Scientist: The target is the bacterial co-chaperonin GroES, with this sequence: MSQIKPLSDYVLIEPMDSQTTTPSGIVIPDTAKEKPQQGRVIAAGPGKTEDGKTTPLQVAVGQVVMYKKWGGTEVRQEGKDYLLVKEEDILAIVEE

The starting antibody Fv is: VH: EVQLVQSGAEVKKPGSSVKVSCKASGGIFTDYDWSWVRQAPGQGLEWMGAIDPLEDITNYAQKFQGRVTITADESTSTAYMELSSLRSEDTAVYYCARMNPSGTAMLYWGQGTLVTVSS VL: NFMLTQPHSVSESPGKTVTISCTRSSGIISQNKVQWYQQRPGSAPTTVIYENSKRFSGVPDRFSGSIDSSSNSASLTISGLKTEDEADYYCQSTTVGGTRIIFGGGTKLTVL

Backbone model:
Amino acid sequence: MSQIKPLSDYVLIEPMDSQTTTPSGIVIPDTAKEKPQQGRVIAAGPGKTEDGKTTPLQVAVGQVVMYKKWGGTEVRQEGKDYLLVKEEDILAIVEE
Amino acid sequence: EVQLVQSGAEVKKPGSSVKVSCKASGGIFTDYDWSWVRQAPGQGLEWMGAIDPLEDITNYAQKFQGRVTITADESTSTAYMELSSLRSEDTAVYYCARMNPSGTAMLYWGQGTLVTVSS
Amino acid sequence: NFMLTQPHSVSESPGKTVTISCTRSSGIISQNKVQWYQQRPGSAPTTVIYENSKRFSGVPDRFSGSIDSSSNSASLTISGLKTEDEADYYCQSTTVGGTRIIFGGGTKLTVL
Repeated sequence: MSQIKPLSDYVLIEPMDSQTTTPSGIVIPDTAKEKPQQGRVIAAGPGKTEDGKTTPLQVAVGQVVMYKKWGGTEVRQEGKDYLLVKEEDILAIVEE
Repeated sequence: EVQLVQSGAEVKKPGSSVKVSCKASGGIFTDYDWSWVRQAPGQGLEWMGAIDPLEDITNYAQKFQGRVTITADESTSTAYMELSSLRSEDTAVYYCARMNPSGTAMLYWGQGTLVTVSS
Repeated sequence: NFMLTQPHSVSESPGKTVTISCTRSSGIISQNKVQWYQQRPGSAPTTVIYENSKRFSGVPDRFSGSIDSSSNSASLTISGLKTEDEADYYCQSTTVGGTRIIFGGGTKLTVL
């Protein structure tokens, strides 16, 4: 059973559906660009290493994040499709 | 009214490059993502790539990675697609399309640009 | 990558109803929105259905789109067929992550 372990500052994301309404039920107009894609972090790299120093990621396994549309590489793990994304293309952590 | 007007037909030699333009009107250019789709004679539609001009980020179909460059100029409301190292099998009609807000559907299409690659 | 499989051709008489299928080879059809495009000979494609079932502006209500999760497929249904409906029809969806767009192979509709 193969598992993808992201390197450096890569993050493995399980994509989630996005809403066309706000949490309060207000309908977002069709002419406005939808909010960025969301997904759950299922694996994360150790962080970027420069000059022998590793900068840890700001995201962790289990968090829901927003990431740039069109960013990332589609990957397959155990028959399911995931997205491998650099941390720089992650815009925000979604907190409940 | 939304209009997408593409540059005119081109005849190119193998090994050269082509750059097709798509000028948009009827909306705010950076509010939308833009796709490029081609269709070889007698064949189906083939997605080449897309650009989000607001975030300045692109994605290309694997088949075209390394040969295609999609760009956008907000000041002229124009998207561009450049295909390099042309071969005879690149002979096709090239379409631009404005996507829906979620970036999943082409809603408006340009008229198409015939690119013919022949010696 | 995944494939969207459409019948190569379908035909039906004026006034009748035709259904064009679009089957997704991997992933779940209902998780990535399906679009339908019409292309008449010599013309650019035009959008008929987007986001599974929404008709684009100016499209007659005799065009409808639907999803069948049990067969992992989408369908375009055209009722009250007219001769001007004779065209190629393409379905389209995205990869699971939404980063790539895939078209079906296309279906030639003949109205006889």

Where is the site?

Colleague: It spans strand residues, including E74 and L83, and loop residues, including K33, K69 and W70. Every structure and binding outcome here is computed, not measured. Binder residues carry VH or VL, unprefixed residues are the target's, and numbering is sequential along each chain.

Scientist: The starting design is our template until a step improves on it. What does VH Y32W + VL S26Q do?

Colleague: The template has no reliable pose, so its contacts are unknown. Predicted binding stays about the same. VL Q26 hydrogen-bonds to R76, while VH W32 finds no lasting partner.

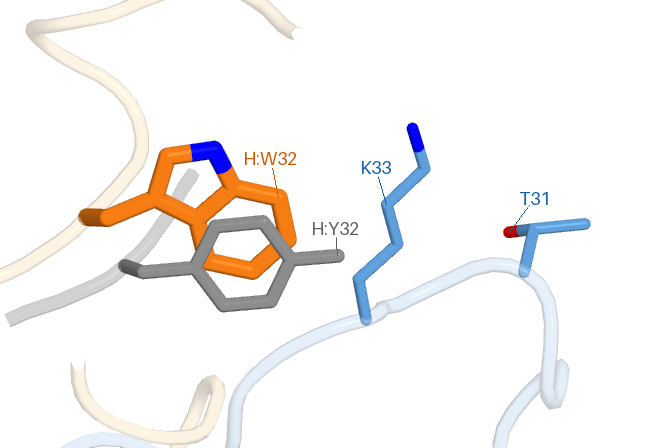
VH Y32W is shown near T31 and K33, with the old side chain gray, the new one orange and target residues blue. In every panel, a dashed line is a polar contact in that particular model; the discussion ignores those that don't recur across predictions.

Scientist: And VH G103E + VL V96N, in CDR-H3 and CDR-L3?

Colleague: The pair is disfavored by the calculation. The pose remains uncertain, so contacts cannot explain why.

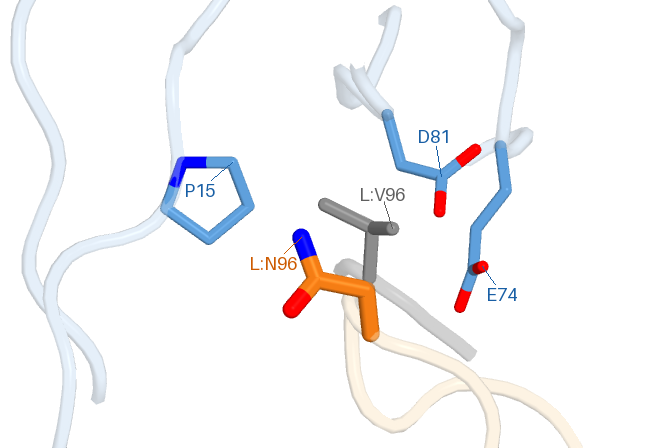
VL V96N is shown with P15, E74 and D81.

Scientist: What about VL I28L, in CDR-L1?

Colleague: It comes out level in the prediction, and the leucine makes no consistent contact with the target.

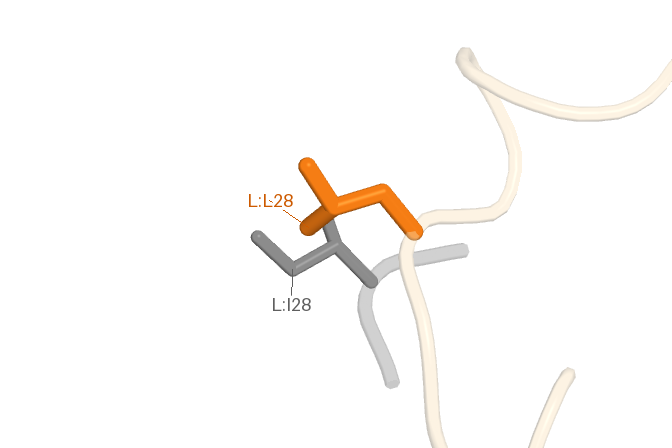
VL I28L is shown with no target residue close enough to draw.

Scientist: And VH Y32F, removing a hydroxyl from CDR-H1?

Colleague: The calculation has no real preference. The phenylalanine only grazes T31 and K33.

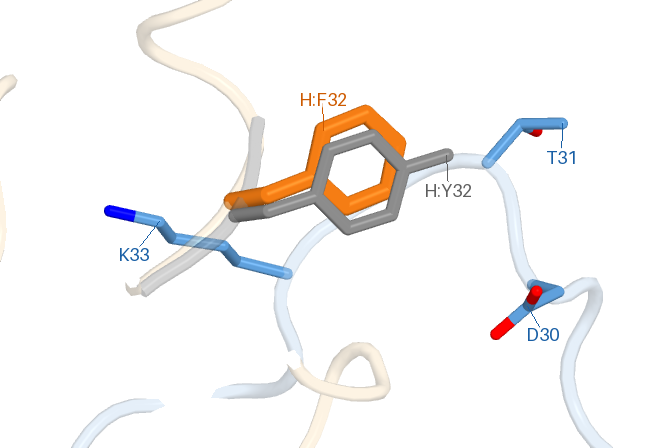
VH Y32F is shown near D30, T31 and K33.

Scientist: Suppose the ring goes altogether, in VH Y32S + VL S26N?

Colleague: Predicted binding is essentially unchanged, and the binder still cannot be placed reliably.

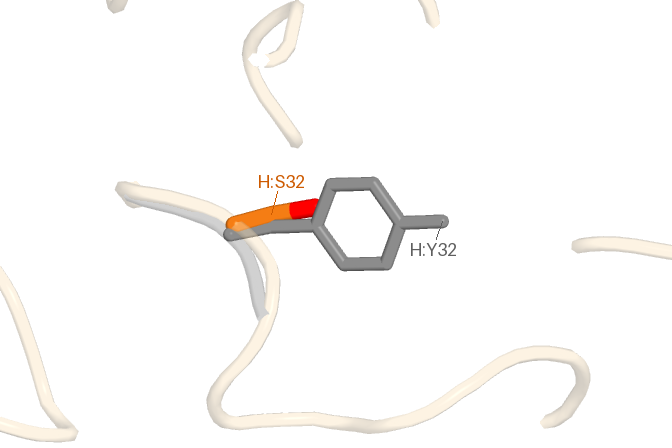
VH Y32S is shown with the old binder laid onto the new pose and no target residue in range.

Scientist: How does VH D31V + VH S102N fare, in CDR-H1 and CDR-H3?

Colleague: It is predicted to weaken binding. With two swaps and no dependable pose, the cause stays open.

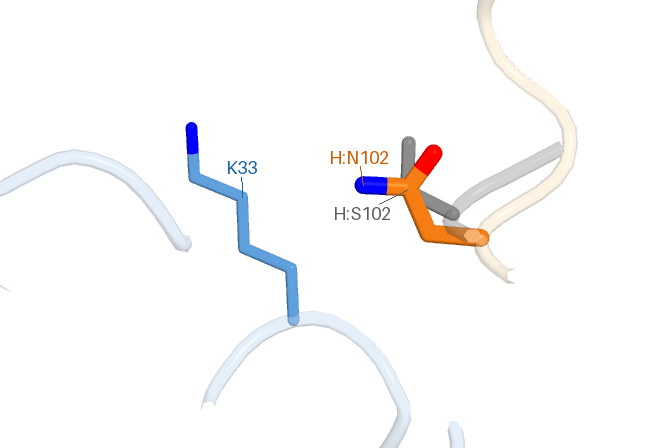
VH S102N is shown near K33, with the old binder laid onto the new pose.

Scientist: What about VL T99S, which removes a methyl group from CDR-L3?

Colleague: That design is predicted to bind far more tightly and becomes the template, now with a defined pose. The serine only brushes W70, too little to explain so large a gain. Losing the branch may let the loop settle against the target.

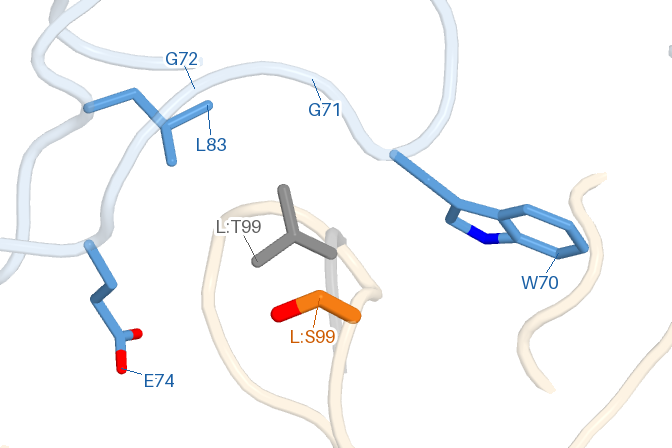
VL T99S is shown with W70, G71, G72, E74 and L83.

Scientist: What happens with VH D31N + VL G97T?

Colleague: In the template, VH D31 grazes K33, and VL G97 makes a backbone hydrogen bond to Q37. The step comes out about even. VL T97 keeps that bond and rests against L83, while VH N31 skims T31, A32 and K33. Added contact need not improve predicted binding.

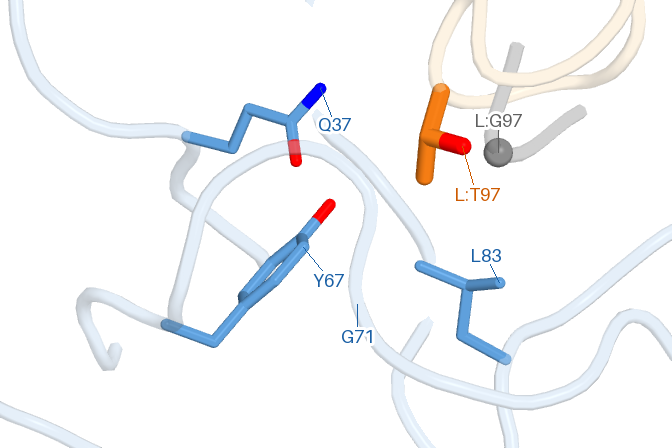
VL G97T is shown with Q37, Y67, G71 and L83.

Scientist: And VH D33M + VL Q31N?

Colleague: VH D33 forms salt bridges with K33 and K69 and lies against W70. VL Q31 rests on K80 and hydrogen-bonds to the D81 backbone. The pair is strongly disfavored by the calculation, and the pose becomes uncertain. Methionine lacks the charge to pair with the lysines, and the shorter asparagine may not reach D81. Either or both could be responsible.

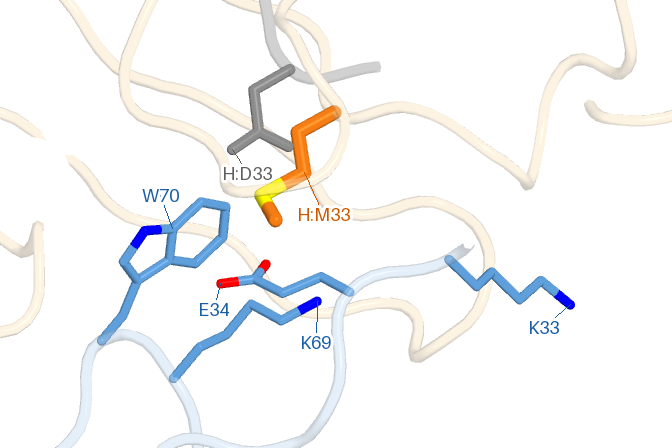
VH D33M is shown with K33, E34, K69 and W70.

Scientist: What does VL G98K do in CDR-L3?

Colleague: The glycine has only a glancing contact with W70. The swap is predicted to strengthen binding and joins the template. VL K98 makes a backbone hydrogen bond to W70. That bond needs no lysine side chain, so the benefit may come from a less flexible loop or from positive charge near E34.

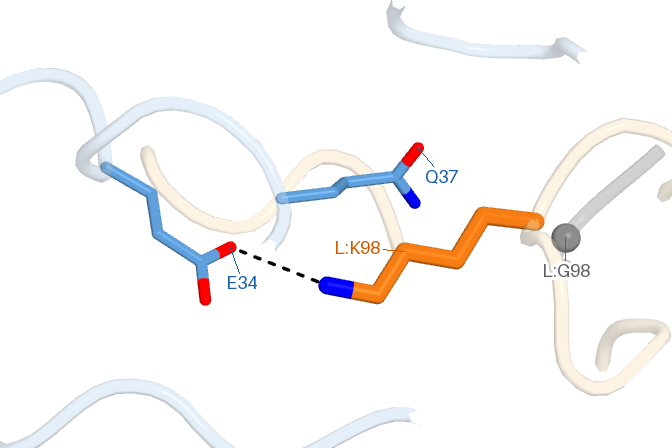
VL G98K is shown with E34 and Q37.

Scientist: How about VH T30E + VH I57Y?

Colleague: VH T30 makes a backbone hydrogen bond to K33, and VH I57, in CDR-H2, sits against K69 and W70. Predicted binding holds steady. Both new residues keep those contacts, plausibly because one works through its backbone and the other still offers a broad packing surface.

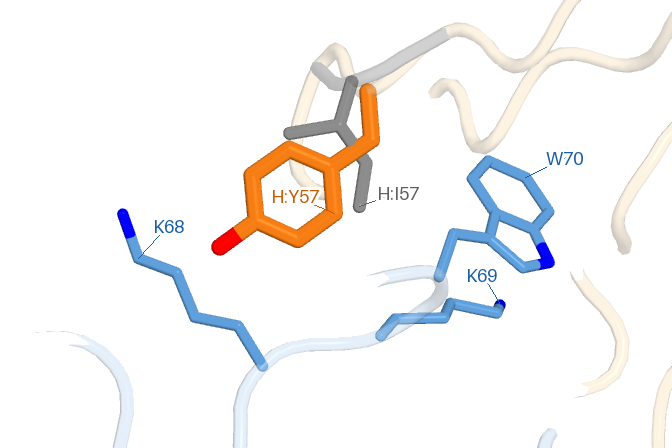
VH I57Y is shown with K68, K69 and W70.

Scientist: And VH D33F on its own?

Colleague: It replaces the aspartate that bridges K33 and K69 beside W70. The design comes out behind in the prediction. Phenylalanine lies against K69 and W70, but both salt bridges are gone, and a new one from VH E55 to K69 does not make up the loss. Charge appears to matter more here than aromatic surface.

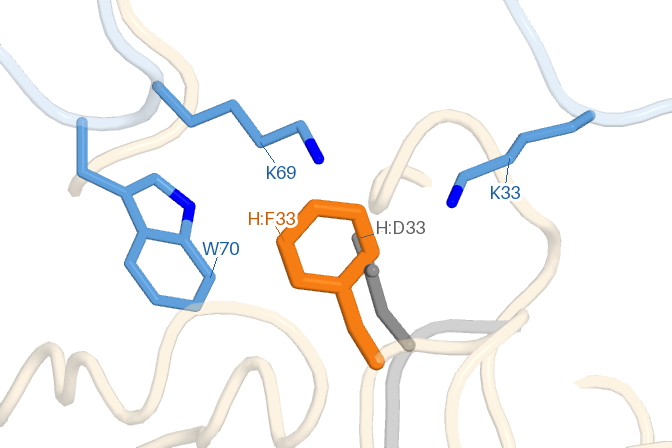
VH D33F is shown with K33, K69 and W70.

Scientist: What about adding an acid to CDR-H2 with VH L54E?

Colleague: The leucine scarcely reaches K33. The calculation rates the two designs about equally. Glutamate gains a salt bridge with K33, while the backbone bond from VL K98 to W70 disappears. These changes may offset each other, or an already paired lysine may gain little from another acid.

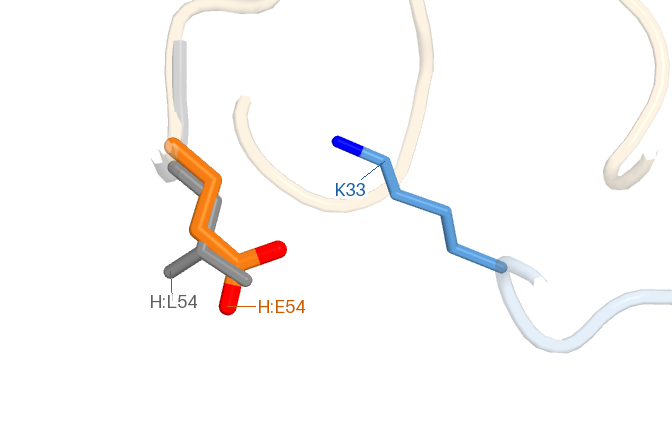
VH L54E is shown with K33.

Scientist: What does VL V96N do alone, on this template?

Colleague: The valine nestles among P15, E74, D81 and L83, with a backbone hydrogen bond to E74. The variant is predicted to bind far more weakly. Asparagine still touches P15 and D81 and bonds to the D81 backbone, but loses E74 and L83. VL I28 also leaves G79 and K80, and VL Q31 loses its bond to D81. New hydrogen bonds from VL S26 to R76 and VL S99 to E74 do not compensate. A polar amide probably fits this partly nonpolar patch poorly and shifts the neighboring loop.

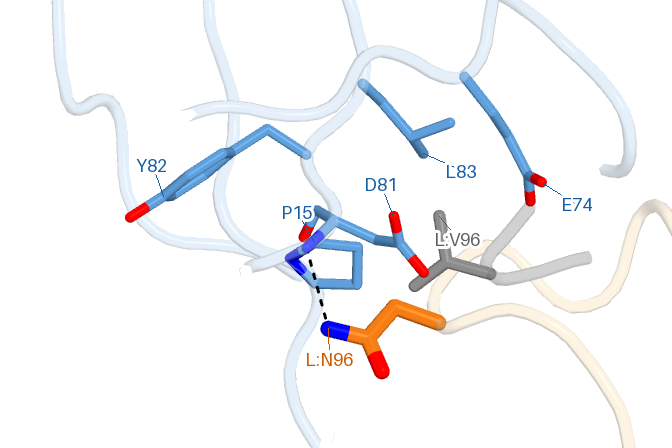
VL V96N is shown with P15, E74, D81, Y82 and L83.

Scientist: And two tryptophans, VH I51W + VL V96W?

Colleague: VH I51 just brushes W70, and VL V96 occupies that same patch. This step comes out far behind in the prediction, with no trustworthy pose. Tryptophan may be too bulky to replace the valine, though the VH swap could also contribute.

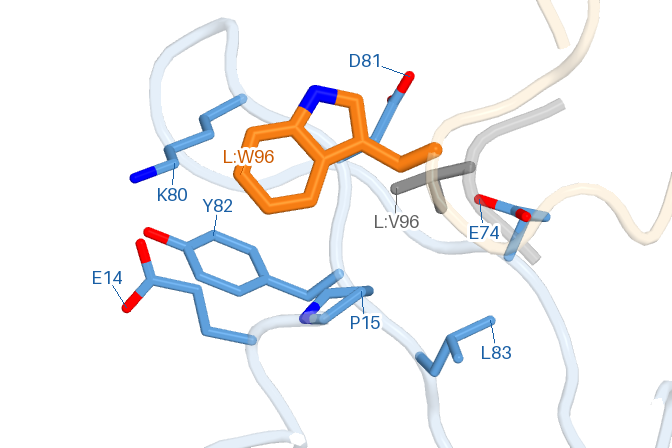
VL V96W is shown with nearby residues including P15, E74, D81 and L83.

Scientist: How does VH T58V fare?

Colleague: This CDR-H2 threonine makes only marginal contact with W70. Predicted binding hardly moves. The similarly shaped valine touches W70 just as lightly, suggesting that the hydroxyl contributes little.

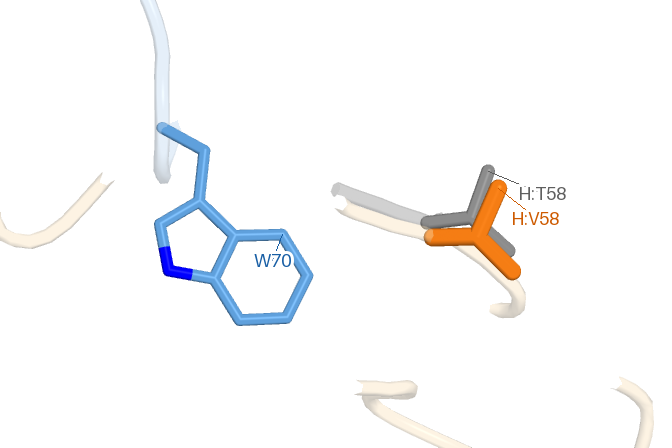
VH T58V is shown with W70.

Scientist: What about VH L54W + VL S99G?

Colleague: The old residues graze K33 and W70, respectively. Together the swaps are predicted to weaken binding. Both light contacts persist, but VL Q31 no longer lies against D81, and VL K98 loses its backbone bond to W70. Glycine might loosen CDR-L3, though its effect cannot be separated from the tryptophan's.

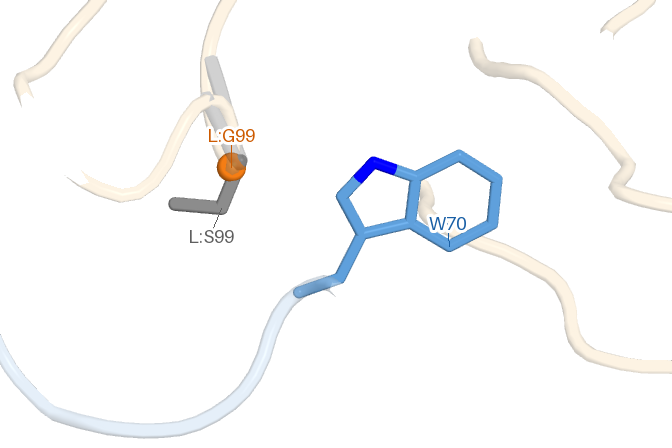
VL S99G is shown with W70.

Scientist: And VL I28L + VL G97S?

Colleague: VL I28 rests on G79 and K80, and VL G97 has its backbone bond to Q37. The pair is favored by the calculation and enters the template. VL S97 keeps the Q37 bond and settles against E74, hydrogen-bonding to it through both backbone and side chain. VL L28 retains only K80. Elsewhere, VL S26 gains a bond to R76, and VL K98 loses its bond to W70. The E74 contacts are a plausible cause, but the leucine's earlier neutral result comes from a different template, so neither swap gets sole credit.

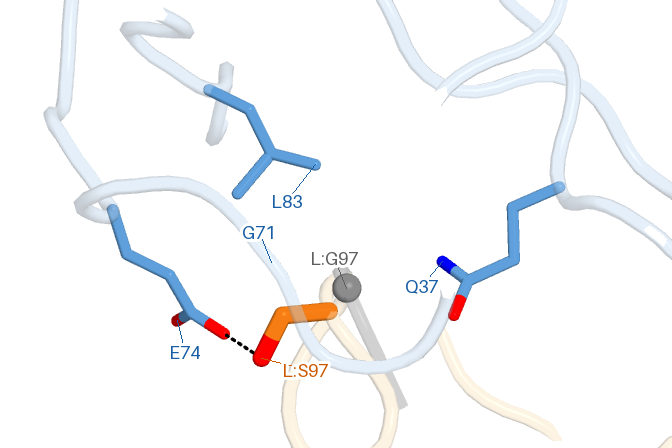
VL G97S is shown with Q37, G71, E74 and L83.

Scientist: Which design ranks highest overall?

Colleague: The one carrying VL I28L + VL G97S + VL G98K + VL T99S. It has a confidently modelled interface and is predicted to bind far more tightly than the start.

Its sequence is: VH: EVQLVQSGAEVKKPGSSVKVSCKASGGIFTDYDWSWVRQAPGQGLEWMGAIDPLEDITNYAQKFQGRVTITADESTSTAYMELSSLRSEDTAVYYCARMNPSGTAMLYWGQGTLVTVSS VL: NFMLTQPHSVSESPGKTVTISCTRSSGLISQNKVQWYQQRPGSAPTTVIYENSKRFSGVPDRFSGSIDSSSNSASLTISGLKTEDEADYYCQSTTVSKSRIIFGGGTKLTVL

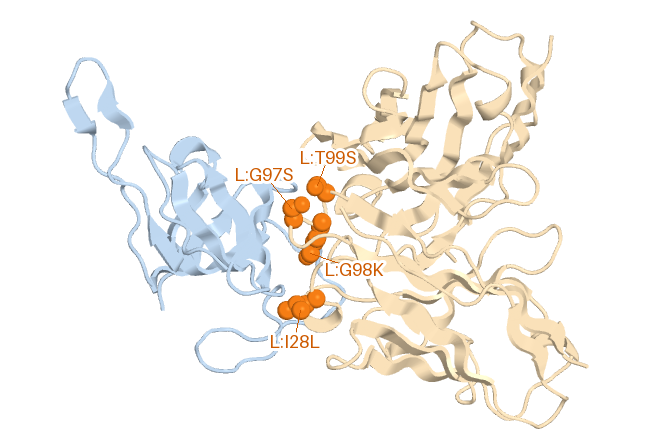
The whole final complex is shown with the target pale blue, the binder pale orange and side chains that differ from the start as orange spheres.

Scientist: So what does this target want from a binder?

Colleague: The predictions favor acids facing K33 and K69, supplied by VH D33 and VH D52. Those two also surround W70, together with VH A50, VH I57 and VH N59.

In CDR-L3, they favor compact, nonpolar VL V96 against P15 and L83, flanked by small hydroxyl-bearing residues, VL T95 and VL S97, that bond to E74. VL K98 forms a salt bridge with E34 in the final model, and VL S99 sits against W70, where serine is much preferred to threonine. In CDR-L1, VL S26 bonds to R76, VL L28 rests on K80, VL Q31 reaches the D81 backbone, and VL K33 pairs with D17.

The calculations argue against trading the charge of VH D33 for a hydrophobic group, or VL V96 for a polar amide. Less certainly, since these swaps come in pairs, they disfavor bulk in place of VL V96 and glycine in place of VL S99. Swaps at lightly touching positions such as VH L54 and VH T58 bring no predicted gain.